Reading a minibinder interface on a CBS domain-containing protein

The surface this binder covers is a largely helical patch on a CBS domain-containing protein from Bacillaceae. Alanine, valine, isoleucine and leucine side chains make its centre hydrophobic, while charged residues and polar loops line the edges. All structures and binding effects described here are computed, and none has been checked by experiment.

Target sequence: MKVAEVMTADVDCCTPENSCTEAAVKMKDLDVGVIPICENEKLLGIITDRDIVVKGLANNLSGESSISKLMTNDVVSGTKEMSVEEAANIMSQHQIRRLPIVENDKLVGIVSLGDLAVSHQSDEKSGKTLENISVPAEPNK

Starting binder, 72 residues: SSSSEEARIREASRLLAHILLGMKEAEESDPEDRRAIVERIDRLFELLESMDPDAREAYRRAREELLRRFRQ

This is the structural model for those sequences.
């Protein structure tokens, strides 16, 4: 199963000019800990609630400060053609619960751990399981 | 469980939003009204700090910067 089949194409973003407060309120309203930062549909970065605290408040930045001061341009993202298994591995490796999906640097969707969990159960019903990707195999296999 | 982890993330983001909104309120308030707002924010920070032990020192530092800012 591919990410394009389970992703949400209607992505809620911030712009780089949004304040830390605006980003945090959006996170609260969407029940998420991360928001993509976009301009002209181009994915520029992400901002997390942890980033706001660790990079912002701990360095005496105001909640009215622009999130562009905190964001990183080295964004972990996936592709539409990526399998849900590959996306889950990336998300586990980077400890993220939402993965932006890009095509030609443009944000085209987002996938959550919940979306992947539902598709994982569907794959198990089809007779193919994901257990051999997440669990250490016996050493001789 | 993943359900428990999602609940923690939702609560942490909720606490952060209330902290930042409270900071804005404190900045816009007269000094005599500010103390109650800052005490509320401080309690929210304690809760947020407890929910992410791996970043506890960063949260504690952020809380100390907050208190320094509004002690004036």

The binder's first helix lays Leu16, Ala17, Leu20 and Leu21 across the hydrophobic centre, with Arg10 and Ser13 near the target's Asp31 and Asp49. Its third helix covers target Val53, Val54, Leu57 and Ala58. Each trial mutates the reference, meaning the best design so far, and is judged against it.

Trial 1. Binder Ala17 rests against target Ala24 and Lys28. Is A17V predicted to improve, impair or maintain binding?

Prediction: It likely impairs binding. No reliable bound arrangement emerges, suggesting that a branched side chain is too bulky where these helices meet.

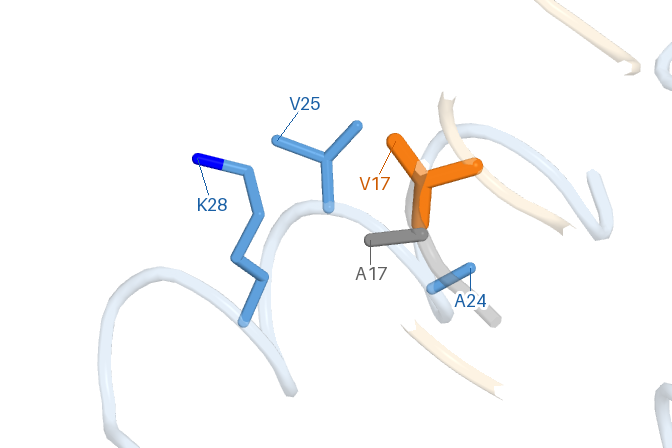
A17V, with the old side chain gray, the new one orange, and target Ala24, Val25 and Lys28 blue. Only one of the repeated predictions is pictured each time, with dashes for its possible hydrogen bonds; the discussion ignores those that don't recur across predictions.

Trial 2. Lys24, on the binder's first helix, only grazes target Glu64. Would swapping in K24V be an upgrade for modelled binding?

Prediction: No, more of a wash, so lysine stays. Valine also just brushes Glu64, while contacts elsewhere come and go. The lysine's charge apparently contributes little in this design.

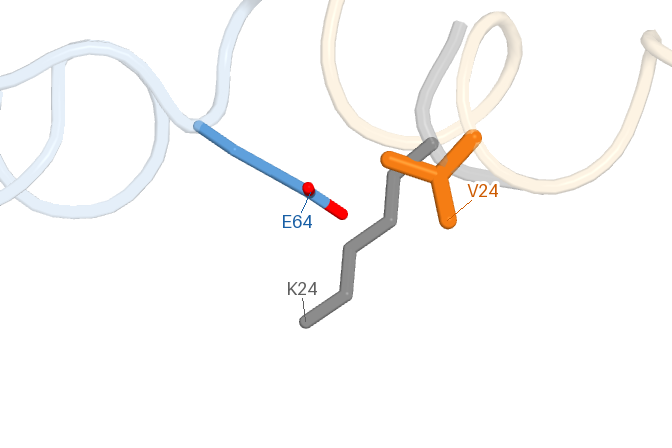
K24V beside target Glu64.

Trial 3. Binder Ala17 still lies against target Ala24 and Lys28. Is A17I expected to increase affinity?

Prediction: No, a decrease is expected. As with valine, the binder cannot be placed with confidence. Both residues branch next to the backbone, which may crowd the target and suits a helix less well than alanine does.

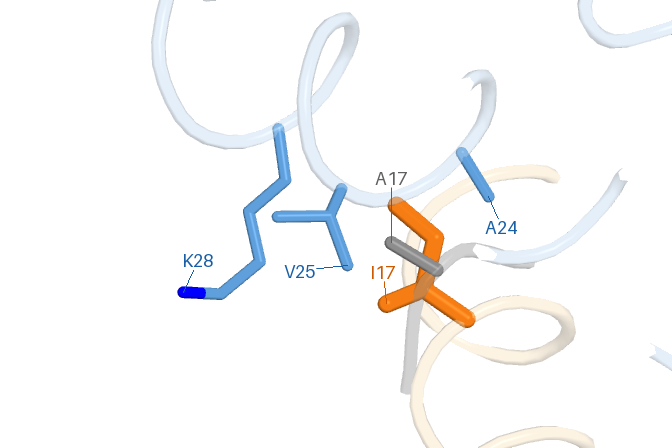
A17I with target Ala24, Val25 and Lys28.

Trial 4. Ala58, on the binder's third helix, touches target Val54. What is the computed binding outcome of A58Y?

Prediction: Greatly impaired binding. The model yields no dependable complex, probably because a tyrosine ring cannot fit the space that a methyl group occupies.

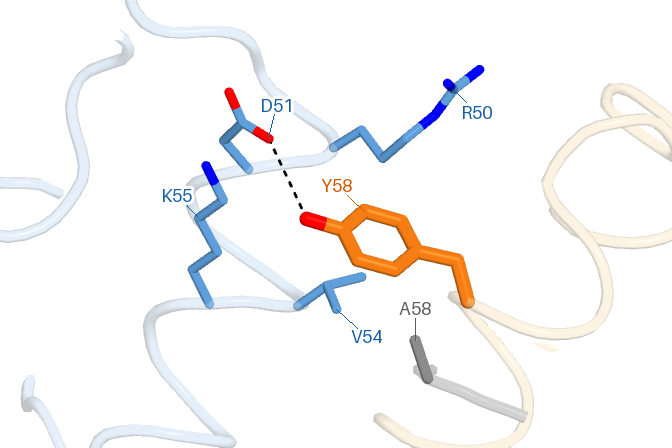
A58Y near target Arg50, Asp51, Val54 and Lys55.

Trial 5. Binder Leu16 nestles among target Ala24, Asp49, Ile52 and Val53. How would L16F change the modelled interaction?

Prediction: It would weaken it. The binder's position becomes uncertain. Phenylalanine is also hydrophobic, so the likely problem is the size and shape of its rigid ring.

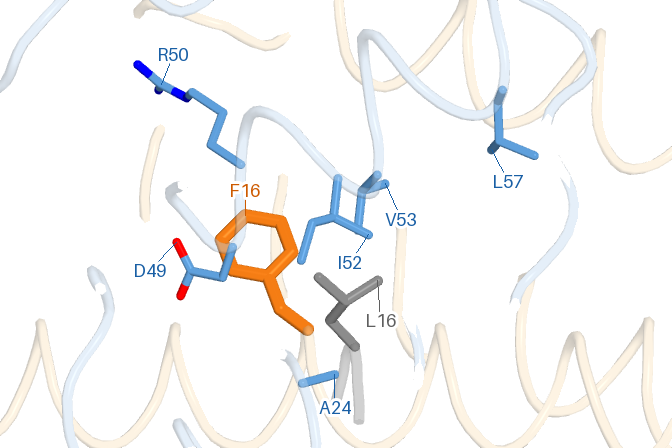
L16F among target Ala24, Asp49, Ile52 and Val53.

Trial 6. Binder Leu20, one turn along, meets target Cys20, Thr21 and Leu57. Should L20F be expected to improve, impair or maintain binding?

Prediction: It likely impairs binding. No convincing pose is found, and this hollow too may accept a leucine more readily than a flat aromatic ring.

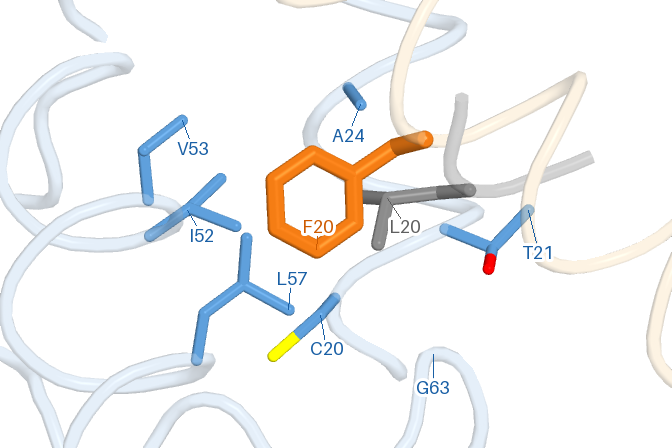
L20F with target Cys20, Thr21, Leu57 and their neighbours.

Trial 7. Ala62, on the binder's third helix, sits against target Leu57 and Ala58. Suppose A62V is swapped in. Would predicted binding get an upgrade?

Prediction: No, it comes out about even, and alanine stays. Valine keeps both contacts and reaches target Val53, but binder Ala58 loses touch with target Val54. The gain and loss may offset each other.

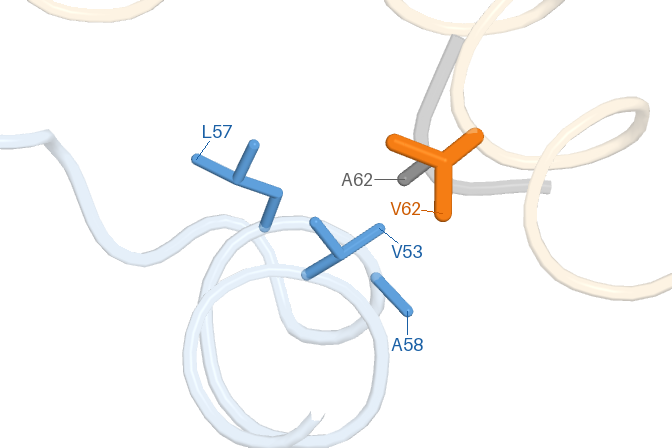
A62V against target Val53, Leu57 and Ala58.

Trial 8. With binder Ala62 again on target Leu57 and Ala58, is A62W expected to raise affinity?

Prediction: No, little change is expected, and the reference stands. Tryptophan touches the same residues, but the binder shifts. Its Glu5 gains a salt bridge to target Arg50, while its Arg10 leaves target Asp31 and its Ser13 loses a hydrogen bond to the backbone of target Val32. The ring seems to be accommodated by trading contacts.

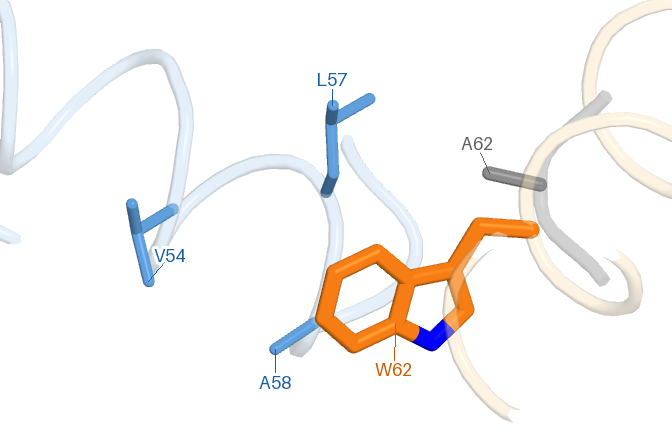
A62W near target Val54, Leu57 and Ala58, with the old binder laid onto the new pose.

Trial 9. A62G removes the binder methyl group facing target Leu57 and Ala58. What binding outcome is expected?

Prediction: Impaired binding. No trustworthy placement results. Unlike alanine, valine or tryptophan, glycine offers no side chain to bury, and its flexibility may also loosen the helix.

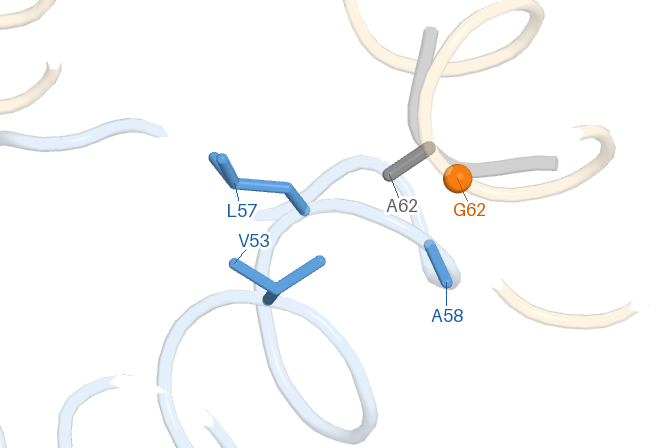
A62G near target Val53, Leu57 and Ala58, with the variant laid onto the earlier pose.

Trial 10. Arg10, on the binder's first helix, leans on Asp31 in a target loop. How would R10D alter the predicted interaction?

Prediction: It would weaken it. The complex is no longer modelled with confidence. Putting a short, negative side chain beside the target's aspartate plausibly turns attraction into repulsion.

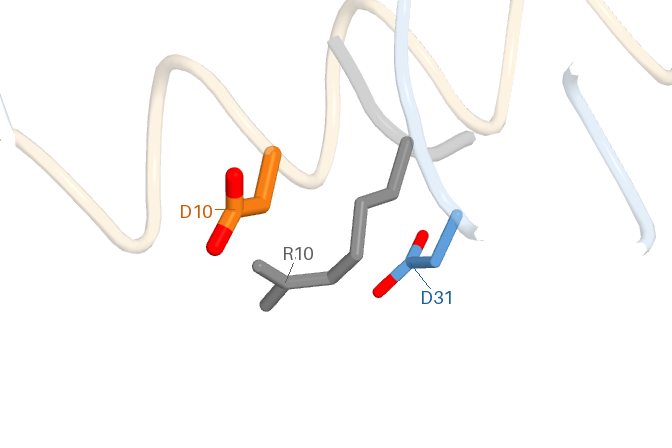
R10D opposite target Asp31.

Trial 11. Glu65, on the binder's third helix, skims target Leu57, Ala58 and Asn60. Is E65A predicted to improve, impair or maintain binding?

Prediction: It likely improves binding, and E65A enters the reference. Alanine makes only glancing contact with Leu57 and Asn60, and binder Arg69 loses a hydrogen bond to the latter, so the contacts do not explain the gain. Removing a charge near a hydrophobic surface, or steadying the helix, might help.

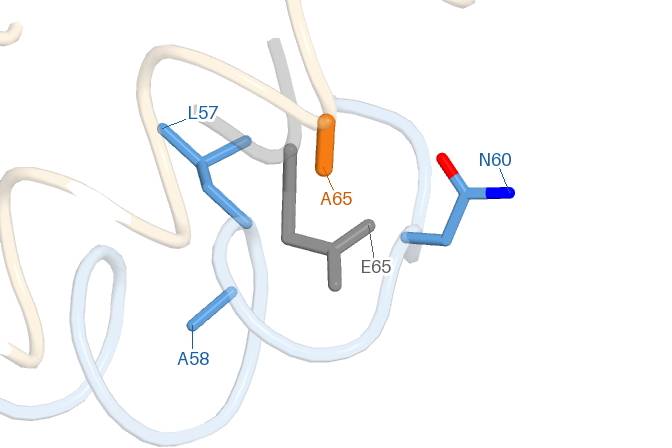
E65A beside target Leu57, Ala58 and Asn60.

Trial 12. Binder Ala62 still contacts target Leu57 and Ala58, now with Ala65 a turn away on its own helix. Would A62W be an upgrade for modelled binding here?

Prediction: No, a downgrade. Tryptophan keeps those contacts and hydrogen-bonds to the Leu57 backbone, but the pose shifts again. Binder Arg10 leaves target Asp31, and binder Ser13 loses both its bond to target Val32 and its contact with target Met27. These losses may outweigh the gains. A mutation that is neutral in one background can evidently be costly in another.

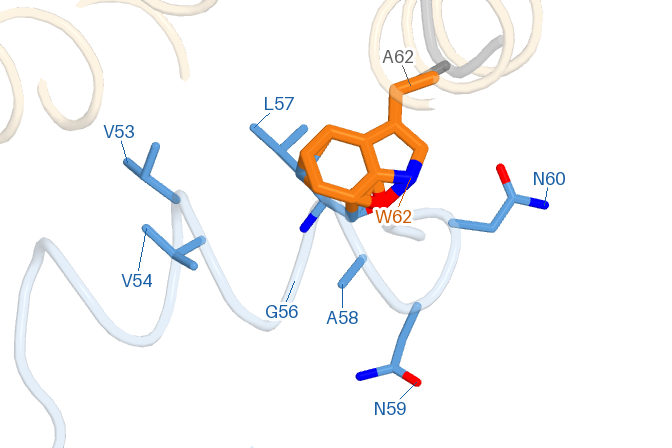
A62W in the E65A background near target Leu57, Ala58 and Asn60, with the old binder laid onto the new pose.

Trial 13. Arg69, near the end of the binder's third helix, now lies against target Ser62. Is R69Q expected to increase affinity?

Prediction: Yes, an increase is expected, and R69Q is carried forward with E65A. Glutamine has no lasting target contact itself. However, binder Arg14 gains a salt bridge to target Asp31, and binder Leu48 and Tyr59 meet target Val53 and Val54, respectively. A shorter, neutral residue may let the rest of the binder settle better.

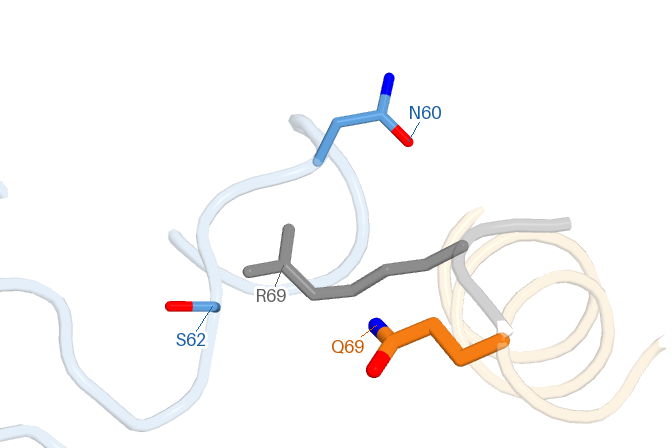
R69Q near target Asn60 and Ser62.

Trial 14. Binder Arg10 remains against target Asp31. How would you characterise the predicted binding outcome of R10H?

Prediction: Essentially unchanged binding, so arginine is retained. Histidine stays against Asp31 and hydrogen-bonds to its side chain and backbone, which may make up for the loss of arginine's charge.

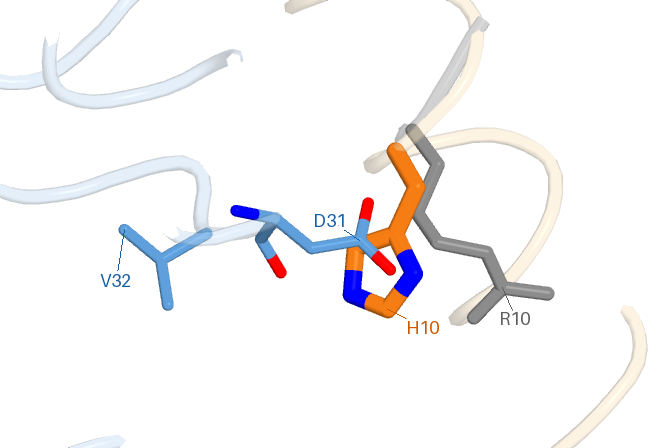
R10H with target Asp31 and Val32.

Trial 15. R10N replaces the same binder arginine on target Asp31 with a small amide. How would it change the computed interaction?

Prediction: It would weaken it greatly. Asparagine still touches Asp31, but has neither arginine's charge nor the hydrogen bonds histidine makes. Binder Phe45 and Leu48 also lose target Val53, and binder Ala17 loses target Val25, so the cost may extend into the hydrophobic centre.

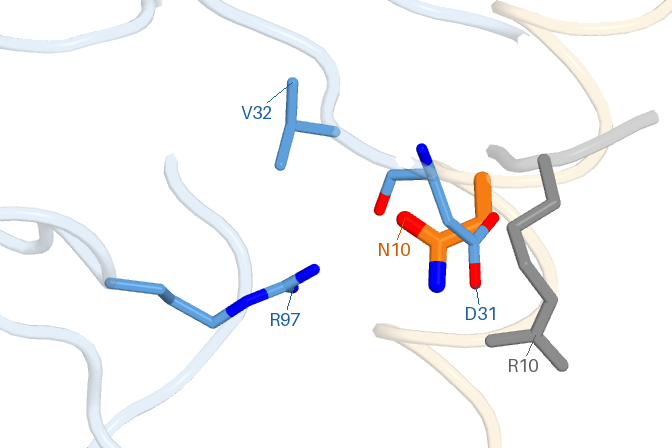
R10N with target Asp31, Val32 and Arg97.

Trial 16. Ser13, on the binder's first helix, hydrogen-bonds to target Asp49 and the backbone of target Val32. Is S13R expected to improve, impair or maintain binding?

Prediction: It likely improves binding, and S13R joins the reference. Arginine keeps the backbone bond, forms salt bridges with target Asp31 and Asp49, and lies along target Met27, Lys28 and Val32. The pose shifts, bringing binder Gln69 onto target Leu61 and Ser62, while binder Arg14 loses its salt bridge and binder Leu16 some of its packing. A long, positive side chain reaching both aspartates probably more than repays those losses.

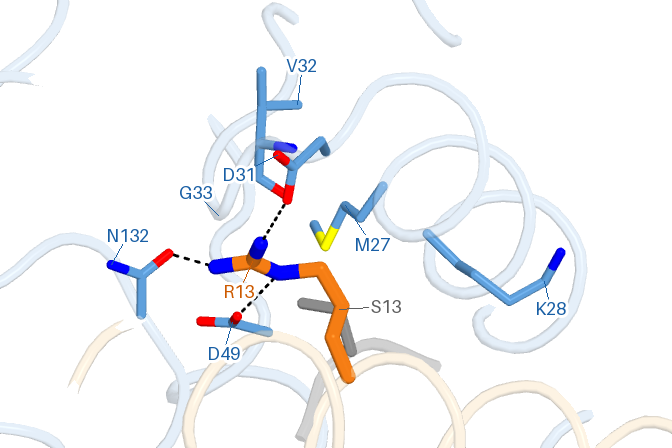
S13R among target Met27, Lys28, Asp31, Val32 and Asp49.

Trial 17. Met51, on the binder's second helix, only just reaches target Ile133. Would swapping in M51N upgrade predicted binding?

Prediction: No, it is a downgrade. Asparagine holds no steady target contact. Binder Tyr59 gains a hydrogen bond to target Arg50 and binder Gln69 slips off target Ser62, which hardly explains the result. Asparagine's poor fit to helices may contribute.

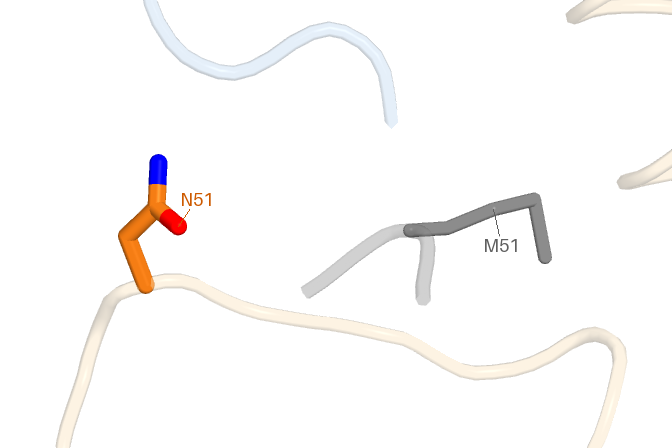
M51N, with the old binder laid onto the new pose.

Trial 18. Glu25, on the binder's first helix, has no persistent contact with the target. Is E25K expected to increase affinity?

Prediction: No, no real change is expected, and glutamate stays. Lysine does not engage the target either, which is probably why reversing the charge matters so little.

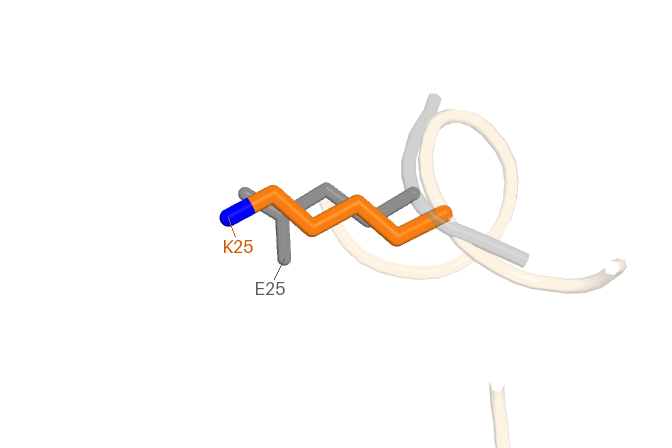
Close-up of E25K on the binder.

The best design overall combines S13R, E65A and R69Q. It is predicted to bind far better than the starting binder, and its interface is modelled with confidence.

Final sequence: SSSSEEARIREARRLLAHILLGMKEAEESDPEDRRAIVERIDRLFELLESMDPDAREAYRRAREALLRQFRQ

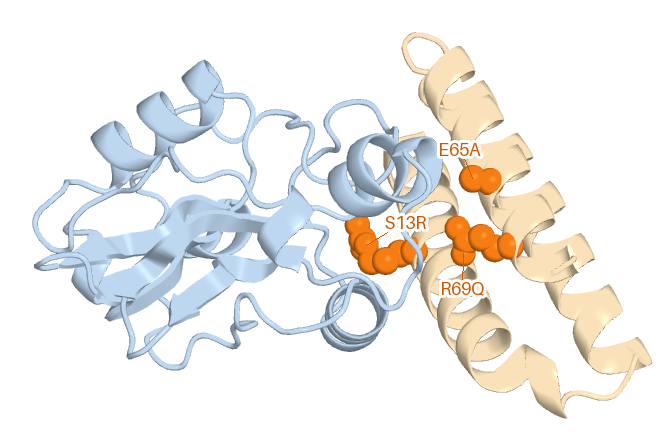
The whole final complex, with the target pale blue, the binder pale orange and the side chains changed by S13R, E65A and R69Q as orange spheres.

For this target, the predictions favor a closely fitted hydrophobic centre. Binder Leu16, Ala17, Leu20 and Leu21 cover target Thr21, Ala24, Val25 and Val53, while binder Phe45, Ala58, Tyr59, Ala62 and Leu66 cover target Val53, Val54, Leu57 and Ala58. On the binder, leucine is preferred to phenylalanine at 16 and 20, and alanine to the larger residues tried at 17 and 58. Position 62 accepts alanine or valine, but glycine fares worse and tryptophan is neutral at best.

Beside that centre, the predictions favor positive side chains facing target Asp31 and Asp49: arginine at binder position 13, and arginine or a hydrogen-bonding histidine at 10, where aspartate and asparagine are best avoided. Binder Asp52 supplies the opposite charge for target Arg50. At the binder's margins, the models prefer alanine to glutamate at 65, glutamine to arginine at 69, and methionine to asparagine at 51, so even residues with little direct contact deserve attention.